How can an antibody grip a small helical surface where oily and aromatic side chains lie among polar ones? It has to cover the former without stranding the latter. The target here is an antitoxin VbhA domain-containing protein from Actinomycetes, and the binder is an antibody Fv. Every structure and binding effect described is predicted by computation, not measured.

Target: MNTEPSYADLFAGLTIAQKWNVHNNIASHVLDGWAPDRDDIADLTALERGDIDGDEYVRRGLARVDARFPDA

Starting binder: VH: EVQLVESGGGLVKPGGSLKLSCAASGFTFSKAWMSWVRQTPEKRLEWVAMIIPVLNAKYYPDSVKGRFTISRDNAKNTLYLQMSSLRSEDTAMYYCARSKGDHGFEYWGQGTLVTVSS VL: DIQMTQSPASQSASLGESVTITCLASQTISNSLAWYQQKPGKSPQLLIYAADNLEDGVPSRFSGSGSGTKFSFKISSLQAEDFVSYYCQQYDTLPLTFGGGTKLEIK

Co-folded model of the target and the binder:
């Protein structure tokens, strides 16, 4: 049985307008070859919700890159 | 011109299953926010499913969660609603609808009737 | 879930009169409120979005107002084709919810 990944839970608490903003942001970057994972989407929705600010969003993104390429 | 045409409605017994289709044209279907909205015999309007593109995020009210599944096929410009474990209270006209984040439902199909009766 | 309480459920009026329909939201929905018209045998048609913005092609005798929890929809100078049903709908938060509807009847 194939199960499609679902990110609906990450959008919990967002208004429709906020969901629209996150989905449109993702759509524009996917055309540039970005393949977001669940952590990327979690950070975008947290940023849109106001749980984190832009500096924290960037810090989390950089931490994921550092974890993937630790000796760069 | 935007067009939404529903099909697949019919008479079904309680506990049965039915799959609705909505053929879409006149817009970029793969980028659209699509919903199913139903209208009961008492004329009450009820949103029953939404699918949001790119991530295929799917949302349902508690009344149908676990029984209905929204899906889409971008190659065929078609939206689907798979309904299972149907109940008499699911009897309604089912509409396919498109929305934006700052609008309600700006386009509606003409509907397809689902009757759940013994 | 956000309950939308629409009133009145029905209203009689004469040609040329003005009518007002109201919707109350059980919690704030900001201005994310739509109004629909539904003619018999037809699907709903969007008239007003964001509480007070007329959809393109909608006559100016239709208007909306309100924000937060209290919203009004007004038809000025009623015409024969206006004696149909009207619904409000919040689109702030899932699940999306509709008012119970108002049937407008000619007196």
């Amino acid at each position: 049985m194939n199960t499609e990944p679902s990110y609906a839970d990450l959008f919990a608490g967002l208004t429709i307008a906020q969901k629209w903003n996150v989905h449109n942001n993702i759509a524009s970057h996917v055309l540039d070859g970005w393949a977001p994972d669940r952590d990327d989407i979690a950070d975008l929705t947290a940023l849109e919700r106001g749980d984190i600010d832009g500096d924290e969003y960037v810090r989390r993104g950089l931490a994921r890159v550092d974890a993937r390429f630790p000796d760069a | 011109e935007v067009q939404l045409v529903e099909s697949g409605g019919g008479l079904v017994k309680p506990g049965g299953s039915l799959k609705l289709s909505c053929a879409a044209s006149g817009f970029t279907f793969s980028k659209a926010w699509m919903s199913w909205v139903r209208q009961t015999p008492e004329k009450r309007l009820e949103w029953v499913a939404m699918i949001i593109p790119v991530l295929n995020a799917k949302y349902y009210p508690d009344s149908v969660k676990g029984r209905f599944t929204i899906s889409r096929d971008n190659a065929k410009n078609t939206l689907y609603l798979q309904m299972s474990s149907l109940r008499s209270e699911d009897t309604a006209m089912y509409y396919c609808a498109r929305s934006k984040g700052d609008h309600g439902f700006e386009y509606w199909g003409q509907g397809t009737l689902v009757t759940v009766s013994s | 879930d956000i309950q939308m309480t629409q009133s009145p459920a029905s209203q009689s009026a004469s040609l040329g009169e003005s009518v007002t329909i109201t919707c109350l939201a059980s919690q704030t929905i900001s201005n994310s409120l739509a109004w629909y018209q539904q003619k018999p045998g037809k699907s709903p048609q969007l008239l007003i979005y964001a509480a007070d913005n007329l959809e393109d092609g909608v006559p100016s005798r239709f208007s909306g107002s309100g924000s937060g929890t209290k919203f009004s929809f007004k038809i000025s100078s009623l015409q024969a084709e206006d004696f149909v049903s009207y619904y409000c709908q919040q689109y702030d938060t899932l699940p999306l919810t509709f008012g119970g509807g108002t049937k407008l009847e000619i007196k």

Numbering is sequential along each chain, not by an antibody scheme. Binder residues are marked heavy or light, and unmarked residues are the target's. Each trial is made on the running best and compared with it.

Q: Heavy Tyr59, in CDR-H2, rests against the target's Ala8 and Lys19. Does heavy Tyr59Ser reduce the binder's predicted hold?

A: Yes, the predicted hold is reduced, and the starting design stays. No reliable pose emerges. The ring probably helps seat the binder in this orientation, across a gap that serine cannot span.

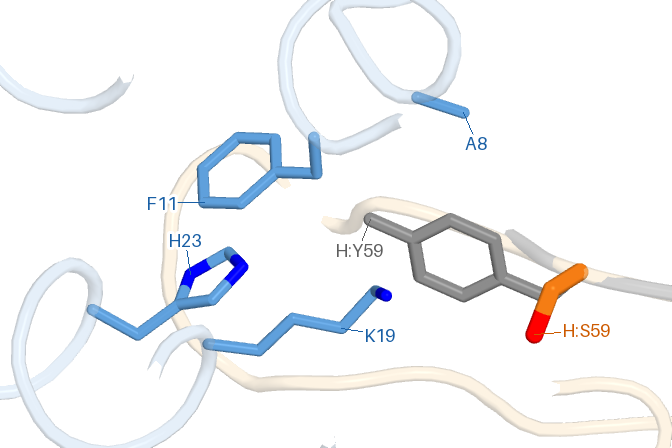
Heavy Tyr59Ser, laid onto the earlier design's pose, near Ala8, Phe11, Lys19 and His23, with the old side chain gray, the new one orange and target residues blue. Throughout, dashed lines are the polar contacts of just the one model drawn; the discussion ignores those that don't recur across predictions.

Q: Suppose heavy Tyr59Leu + light Tyr91His were present, replacing that same ring and a CDR-L3 tyrosine that grazes Ile16. Would the modelled binder be poorer?

A: Yes, a poorer one is predicted, and both swaps are dropped. The pose is again uncertain. Leucine may be a poor substitute for a flat ring, but either swap could be responsible.

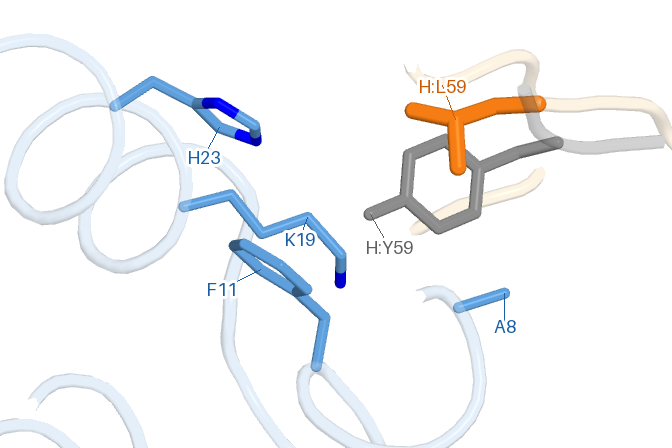
Heavy Tyr59Leu with target Ala8, Phe11, Lys19 and His23.

Q: Heavy Ile52, in CDR-H2, lies against His23, while light Tyr91 skims Ile16. What is the expected outcome of heavy Ile52Thr + light Tyr91Gly?

A: Binding is likely improved, and this becomes the running best. Heavy Thr52 keeps the His23 contact and adds a hydrogen bond, while light Gly91 remains marginal. Heavy Met50 and heavy Asp102 reach Ile16 and heavy Ala57 reaches Ala8, though heavy Lys58 loses its salt bridge to Glu4. A hydroxyl suits histidine, and removing the light-chain ring may allow closer seating, but the effects are not separated.

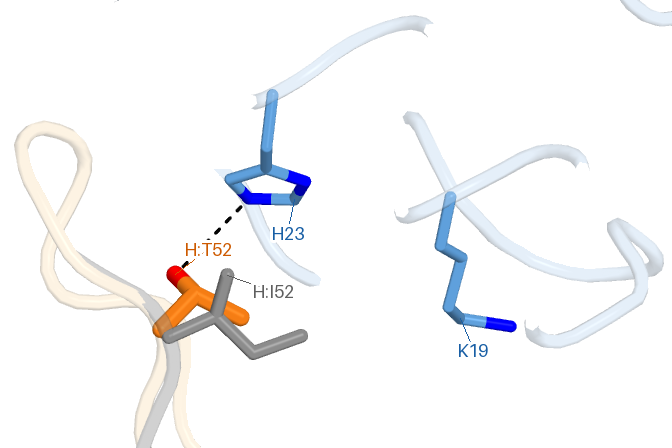
Heavy Ile52Thr with target Lys19 and His23.

Q: Heavy Gly101, in CDR-H3, only brushes Ile16 and Trp20. Does heavy Gly101Val do anything to computed binding?

A: Yes, it weakens it in the prediction and is discarded. No dependable pose is found. A branched side chain may crowd the target or disfavor a backbone shape that glycine allows.

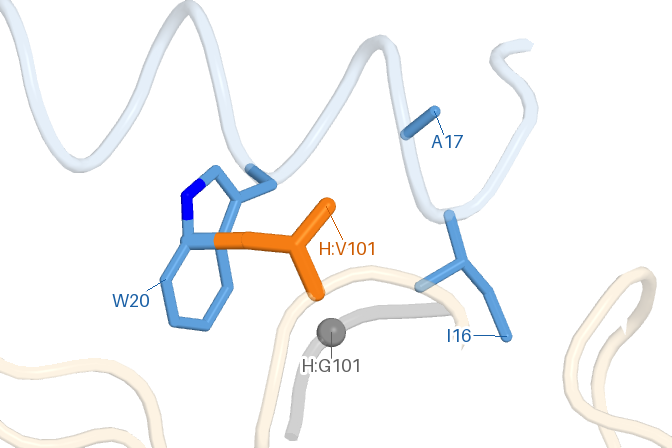
Heavy Gly101Val with target Ile16, Ala17 and Trp20.

Q: Light Thr93, in CDR-L3, has slight contact with Ile16. Does light Thr93Arg strengthen the predicted hold?

A: No, predicted binding stays roughly where it was, so threonine remains. The arginine hydrogen-bonds to the Gly13 backbone and lies against Thr15, but heavy Met50 loses Ile16 and heavy Asp102 loses Ala17. Gains and losses appear to cancel.

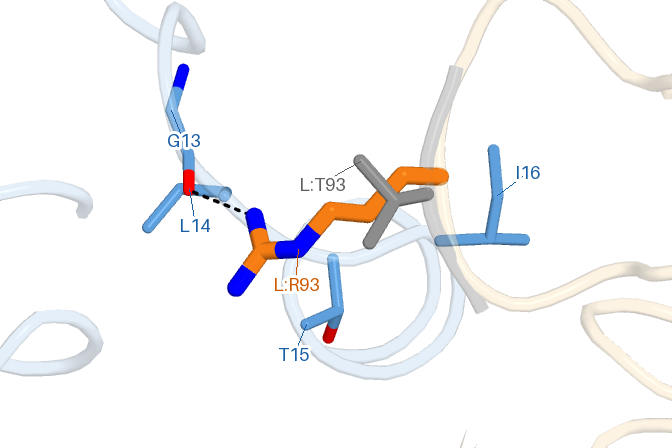
Light Thr93Arg with target Gly13, Leu14, Thr15 and Ile16.

Q: Heavy Asn56 skims Glu4 and Ser6, and heavy Tyr59 covers Ala8 and Lys19. What happens to modelled binding with heavy Asn56Leu + heavy Tyr59Asp?

A: It likely stays put, and neither swap is kept. The pose shifts, leaving both new residues without steady contact. Heavy Lys31 gains Ala27 and Leu31, and heavy Pro53 gains Ala27. Light Asp92 loses its backbone hydrogen bond to Ile16, and the heavy Met50 and heavy Ala57 contacts go too. A different seating apparently compensates for the missing ring.

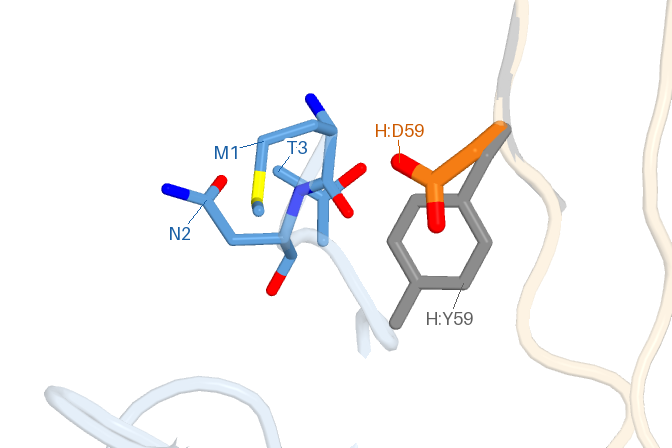
Heavy Tyr59Asp, with the old binder laid onto the new pose, near target Met1, Asn2 and Thr3.

Q: Heavy Asp102, in CDR-H3, sits against Ile16 and Ala17. Does heavy Asp102Ser loosen the predicted grip?

A: Yes, the predicted grip is looser, so aspartate stays. The complex has no trustworthy pose. The carboxylate may steady the loop or suit the start of the target's helix, where negative charge is often favorable, though the contacts do not establish this.

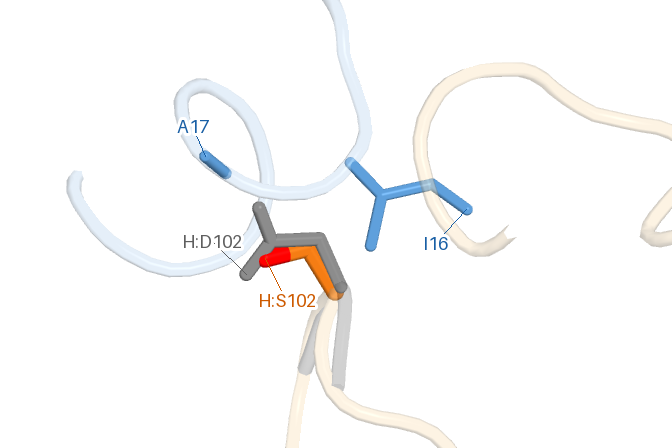
Heavy Asp102Ser with target Ile16 and Ala17.

Q: Heavy Ala57, in CDR-H2, touches Ala8. Suppose heavy Ala57Ile were present: would the modelled binder be poorer?

A: No, a far better one is predicted, and it becomes the running best. Isoleucine reaches Tyr7 and Phe11 as well as Ala8. Heavy Pro53 gains contact and a backbone hydrogen bond with His23, and heavy Val54 gains Leu31. Heavy Leu55 gives up Tyr7 and Phe11, and heavy Met50 gives up Ile16. The larger side chain probably fills a hydrophobic patch and lets the loop settle along His23.

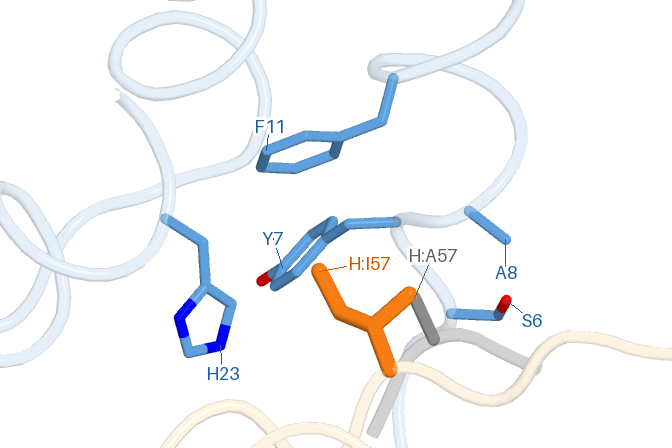
Heavy Ala57Ile with target Ser6, Tyr7, Ala8, Phe11 and His23.

Q: Light Asp92, in CDR-L3, makes a backbone-to-backbone hydrogen bond with Ile16. How is light Asp92Leu expected to compare with the running best?

A: Binding is likely much impaired, and the swap is dropped. The bond survives and leucine adds contact with Thr15. However, heavy Pro53 loses His23 and heavy Val54 loses Leu31, while heavy Leu55 picks up Tyr7 and Ile41. The aspartate side chain may help position the binder, although the local contacts do not show how.

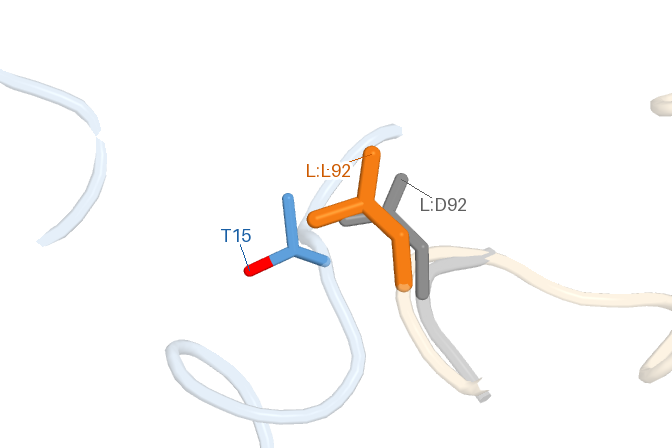
Light Asp92Leu with target Thr15.

Q: Near light Asp92 and its bond to Ile16, light Leu94 rests on Ile16 and Lys19. Does light Asp92Ser + light Leu94Asn affect predicted binding at all?

A: Yes, it greatly weakens it in the prediction, and neither swap is kept. The backbone bond persists, but asparagine hardly reaches Ile16 or Lys19. Hydrogen bonds vanish from heavy Trp33 to Asn24, and from heavy Thr52 and heavy Pro53 to His23. Losing the nonpolar cover, the aspartate, or both may unsettle the interface.

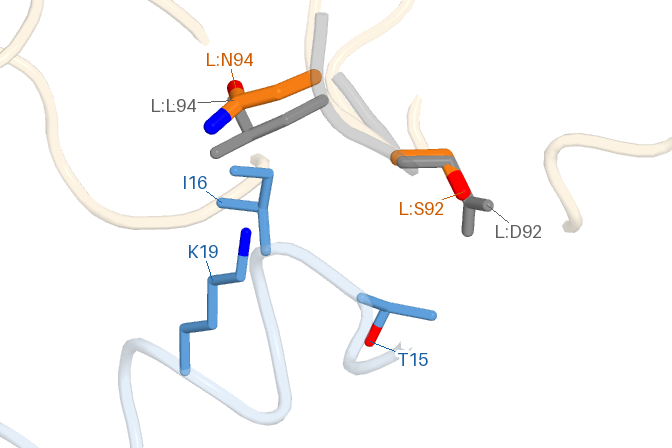
Light Asp92Ser + light Leu94Asn with target Thr15, Ile16 and Lys19.

Q: Heavy Trp33, in CDR-H1, lies across Lys19, Trp20 and His23 and hydrogen-bonds to Asn24, while heavy Lys100 grazes Trp20. Does heavy Trp33Gln + heavy Lys100Asn strengthen the computed hold?

A: No, predicted binding gets much weaker, and the pair is discarded. No convincing pose remains. Losing the broad indole is the likelier cause, since glutamine cannot cover the same surface, but that swap is not tested alone.

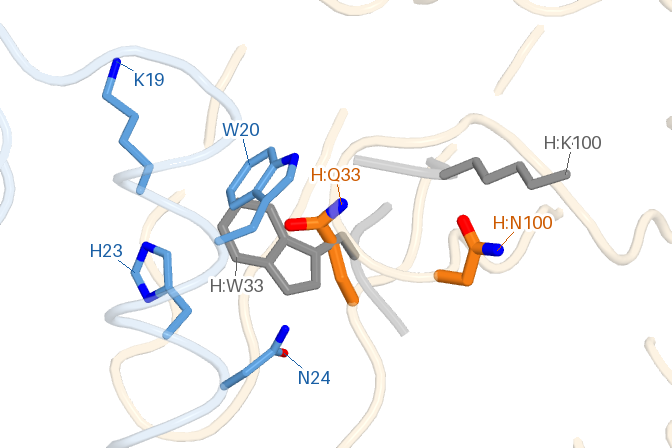
Heavy Trp33Gln + heavy Lys100Asn with target Lys19, Trp20, His23 and Asn24.

Q: Heavy Pro53 touches His23 and bonds to it through the backbone, and heavy Leu55 contacts His23 and Ile26. What happens to predicted binding with heavy Pro53Ser + heavy Leu55Ile?

A: It likely stays put, and the running best is unchanged. Serine keeps the backbone bond without the close packing, and isoleucine keeps His23 but loses Ile26. The bond needs no particular side chain, which may explain the tolerance.

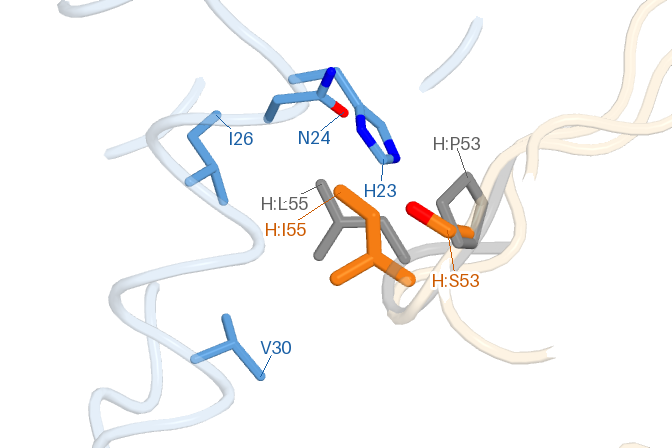
Heavy Pro53Ser + heavy Leu55Ile with target His23, Asn24, Ile26 and Val30.

Q: Heavy Asp102 still borders Ile16 and Ala17. Does heavy Asp102Leu reduce the modelled hold?

A: Yes, the predicted hold is sharply reduced, so aspartate stays. No pose can be trusted. Nonpolar neighbors do not guarantee that leucine will fit; as with serine, the missing carboxylate may be the problem.

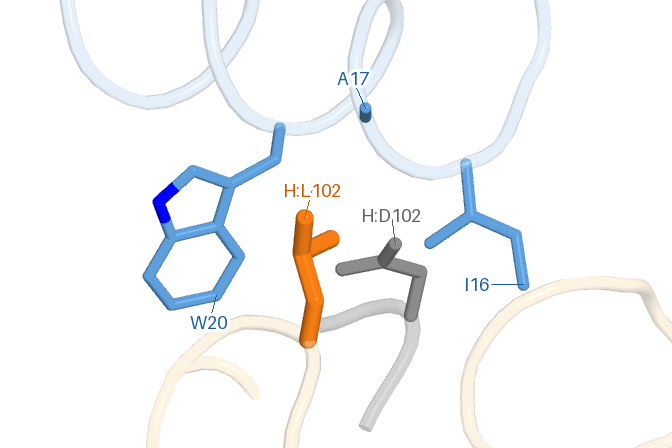
Heavy Asp102Leu with target Ile16, Ala17 and Trp20.

Q: Suppose heavy Asp102Ala + light Leu94Val were present, shrinking one residue that touches Ile16 and Ala17 and another that touches Ile16 and Lys19. Would the modelled binder be poorer?

A: Yes, a far poorer one is predicted, and both swaps are dropped. Alanine retains only Ala17 and valine only Ile16. Heavy Pro53 loses His23 and heavy Val54 loses Leu31. Shorter side chains probably support the interface less well, though their shares are unknown.

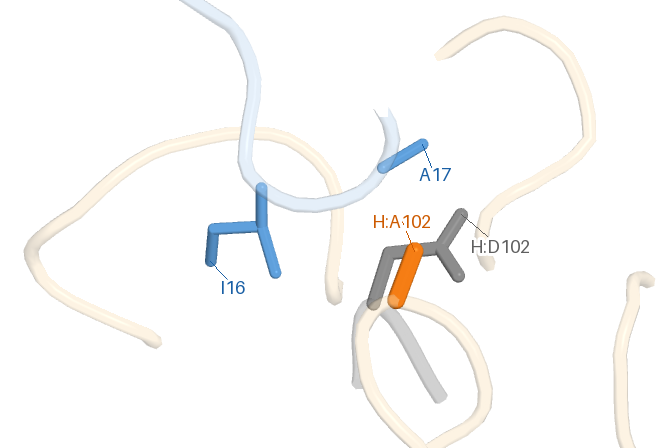
Heavy Asp102Ala with target Ile16 and Ala17.

Q: Heavy Val54 nestles against Ala27, Val30 and Leu31, while heavy Asn56 has no lasting contact. What outcome is expected for heavy Val54Trp + heavy Asn56Leu?

A: Binding is likely much impaired, and the pair is not kept. Tryptophan lies against Ile26, Val30 and Pro36 instead, and leucine finds no steady partner. Heavy Leu55 gains Tyr7, Phe11 and Ile41, but the hydrogen bonds from heavy Trp33 to Asn24 and heavy Pro53 to His23 disappear. The indole may be too bulky for valine's place.

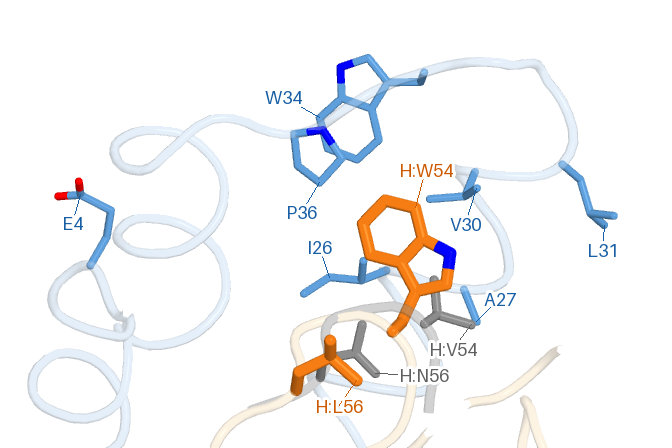
Heavy Val54Trp + heavy Asn56Leu with target Glu4, Ile26, Ala27, Val30, Leu31 and Pro36.

Q: Heavy Tyr59 rests on Ala8 and Lys19, and heavy Ser99, in CDR-H3, brushes Trp20. Does heavy Tyr59Phe + heavy Ser99Met do anything to computed binding?

A: Yes, it strengthens it in the prediction and becomes the running best. Phenylalanine keeps both contacts and adds Phe11, while methionine still only skims Trp20. A ring without the hydroxyl may sit better in this nonpolar patch, though methionine could also contribute.

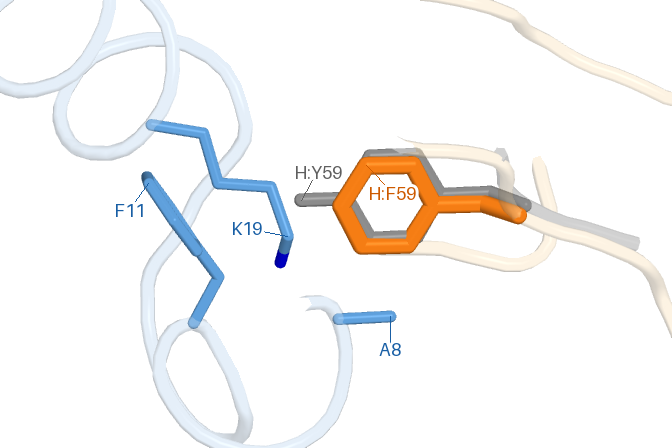
Heavy Tyr59Phe with target Ala8, Phe11 and Lys19.

Q: Heavy Leu55 lies against His23 and Ile26, and light Thr93 grazes Ile16. Does heavy Leu55Glu + light Thr93Glu strengthen the predicted hold?

A: No, predicted binding gets far weaker, and both swaps are dropped. Heavy Glu55 merely brushes Tyr7, Ile26, Val30 and Pro36, and light Glu93 stays marginal. Heavy Val54 gains a backbone bond to His23, but heavy Trp33, heavy Thr52 and heavy Pro53 lose their hydrogen bonds. A charge among nonpolar residues is a plausible cause, though the swaps are not separated.

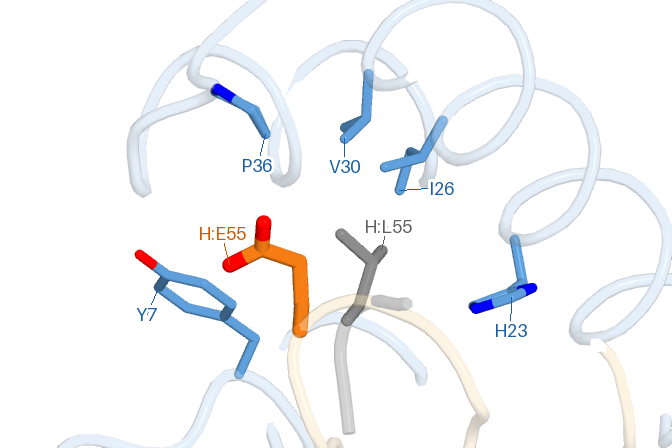
Heavy Leu55Glu with target Tyr7, His23, Ile26, Val30 and Pro36.

The overall best carries heavy Ile52Thr + heavy Ala57Ile + heavy Tyr59Phe + heavy Ser99Met + light Tyr91Gly. It is predicted to bind far better than the start, with a confidently modelled interface.

Final binder: VH: EVQLVESGGGLVKPGGSLKLSCAASGFTFSKAWMSWVRQTPEKRLEWVAMITPVLNIKFYPDSVKGRFTISRDNAKNTLYLQMSSLRSEDTAMYYCARMKGDHGFEYWGQGTLVTVSS VL: DIQMTQSPASQSASLGESVTITCLASQTISNSLAWYQQKPGKSPQLLIYAADNLEDGVPSRFSGSGSGTKFSFKISSLQAEDFVSYYCQQGDTLPLTFGGGTKLEIK

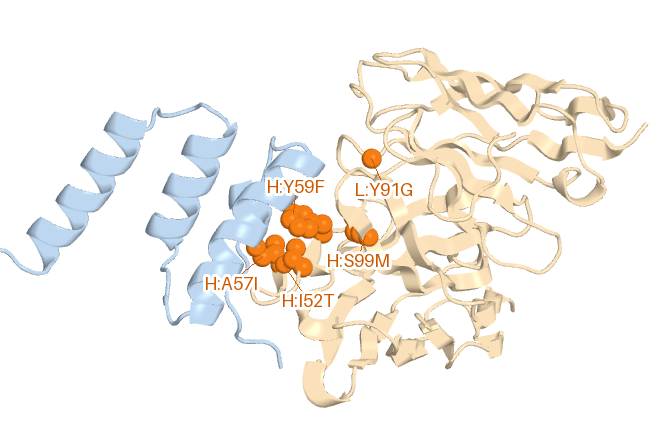
The whole final complex, with the target pale blue, the binder pale orange and side chains that differ from the start as orange spheres.

So what does this target want? The predictions favor hydrophobic cover over its Tyr7, Ala8 and Phe11, most clearly from isoleucine at heavy 57, with an aromatic ring at heavy 59 in this pose. Along the helix from Lys19 to Leu31, they favor tryptophan at heavy 33, hydrogen bonds to His23 from heavy Thr52 and the heavy 53 backbone, a compact nonpolar residue at heavy 54 and an aliphatic one at heavy 55. Around Ile16, they favor keeping light Leu94 and light Leu96, glycine at heavy 101, and the aspartates at heavy 102 and light 92.

They argue against replacing those aspartates or heavy Gly101 and, from paired swaps only, against bulk at heavy 54, charge at heavy 55, or a smaller or polar residue at heavy 33 or light 94. A new contact is worth little in these models if it costs the hydrogen bonds to His23 and Asn24.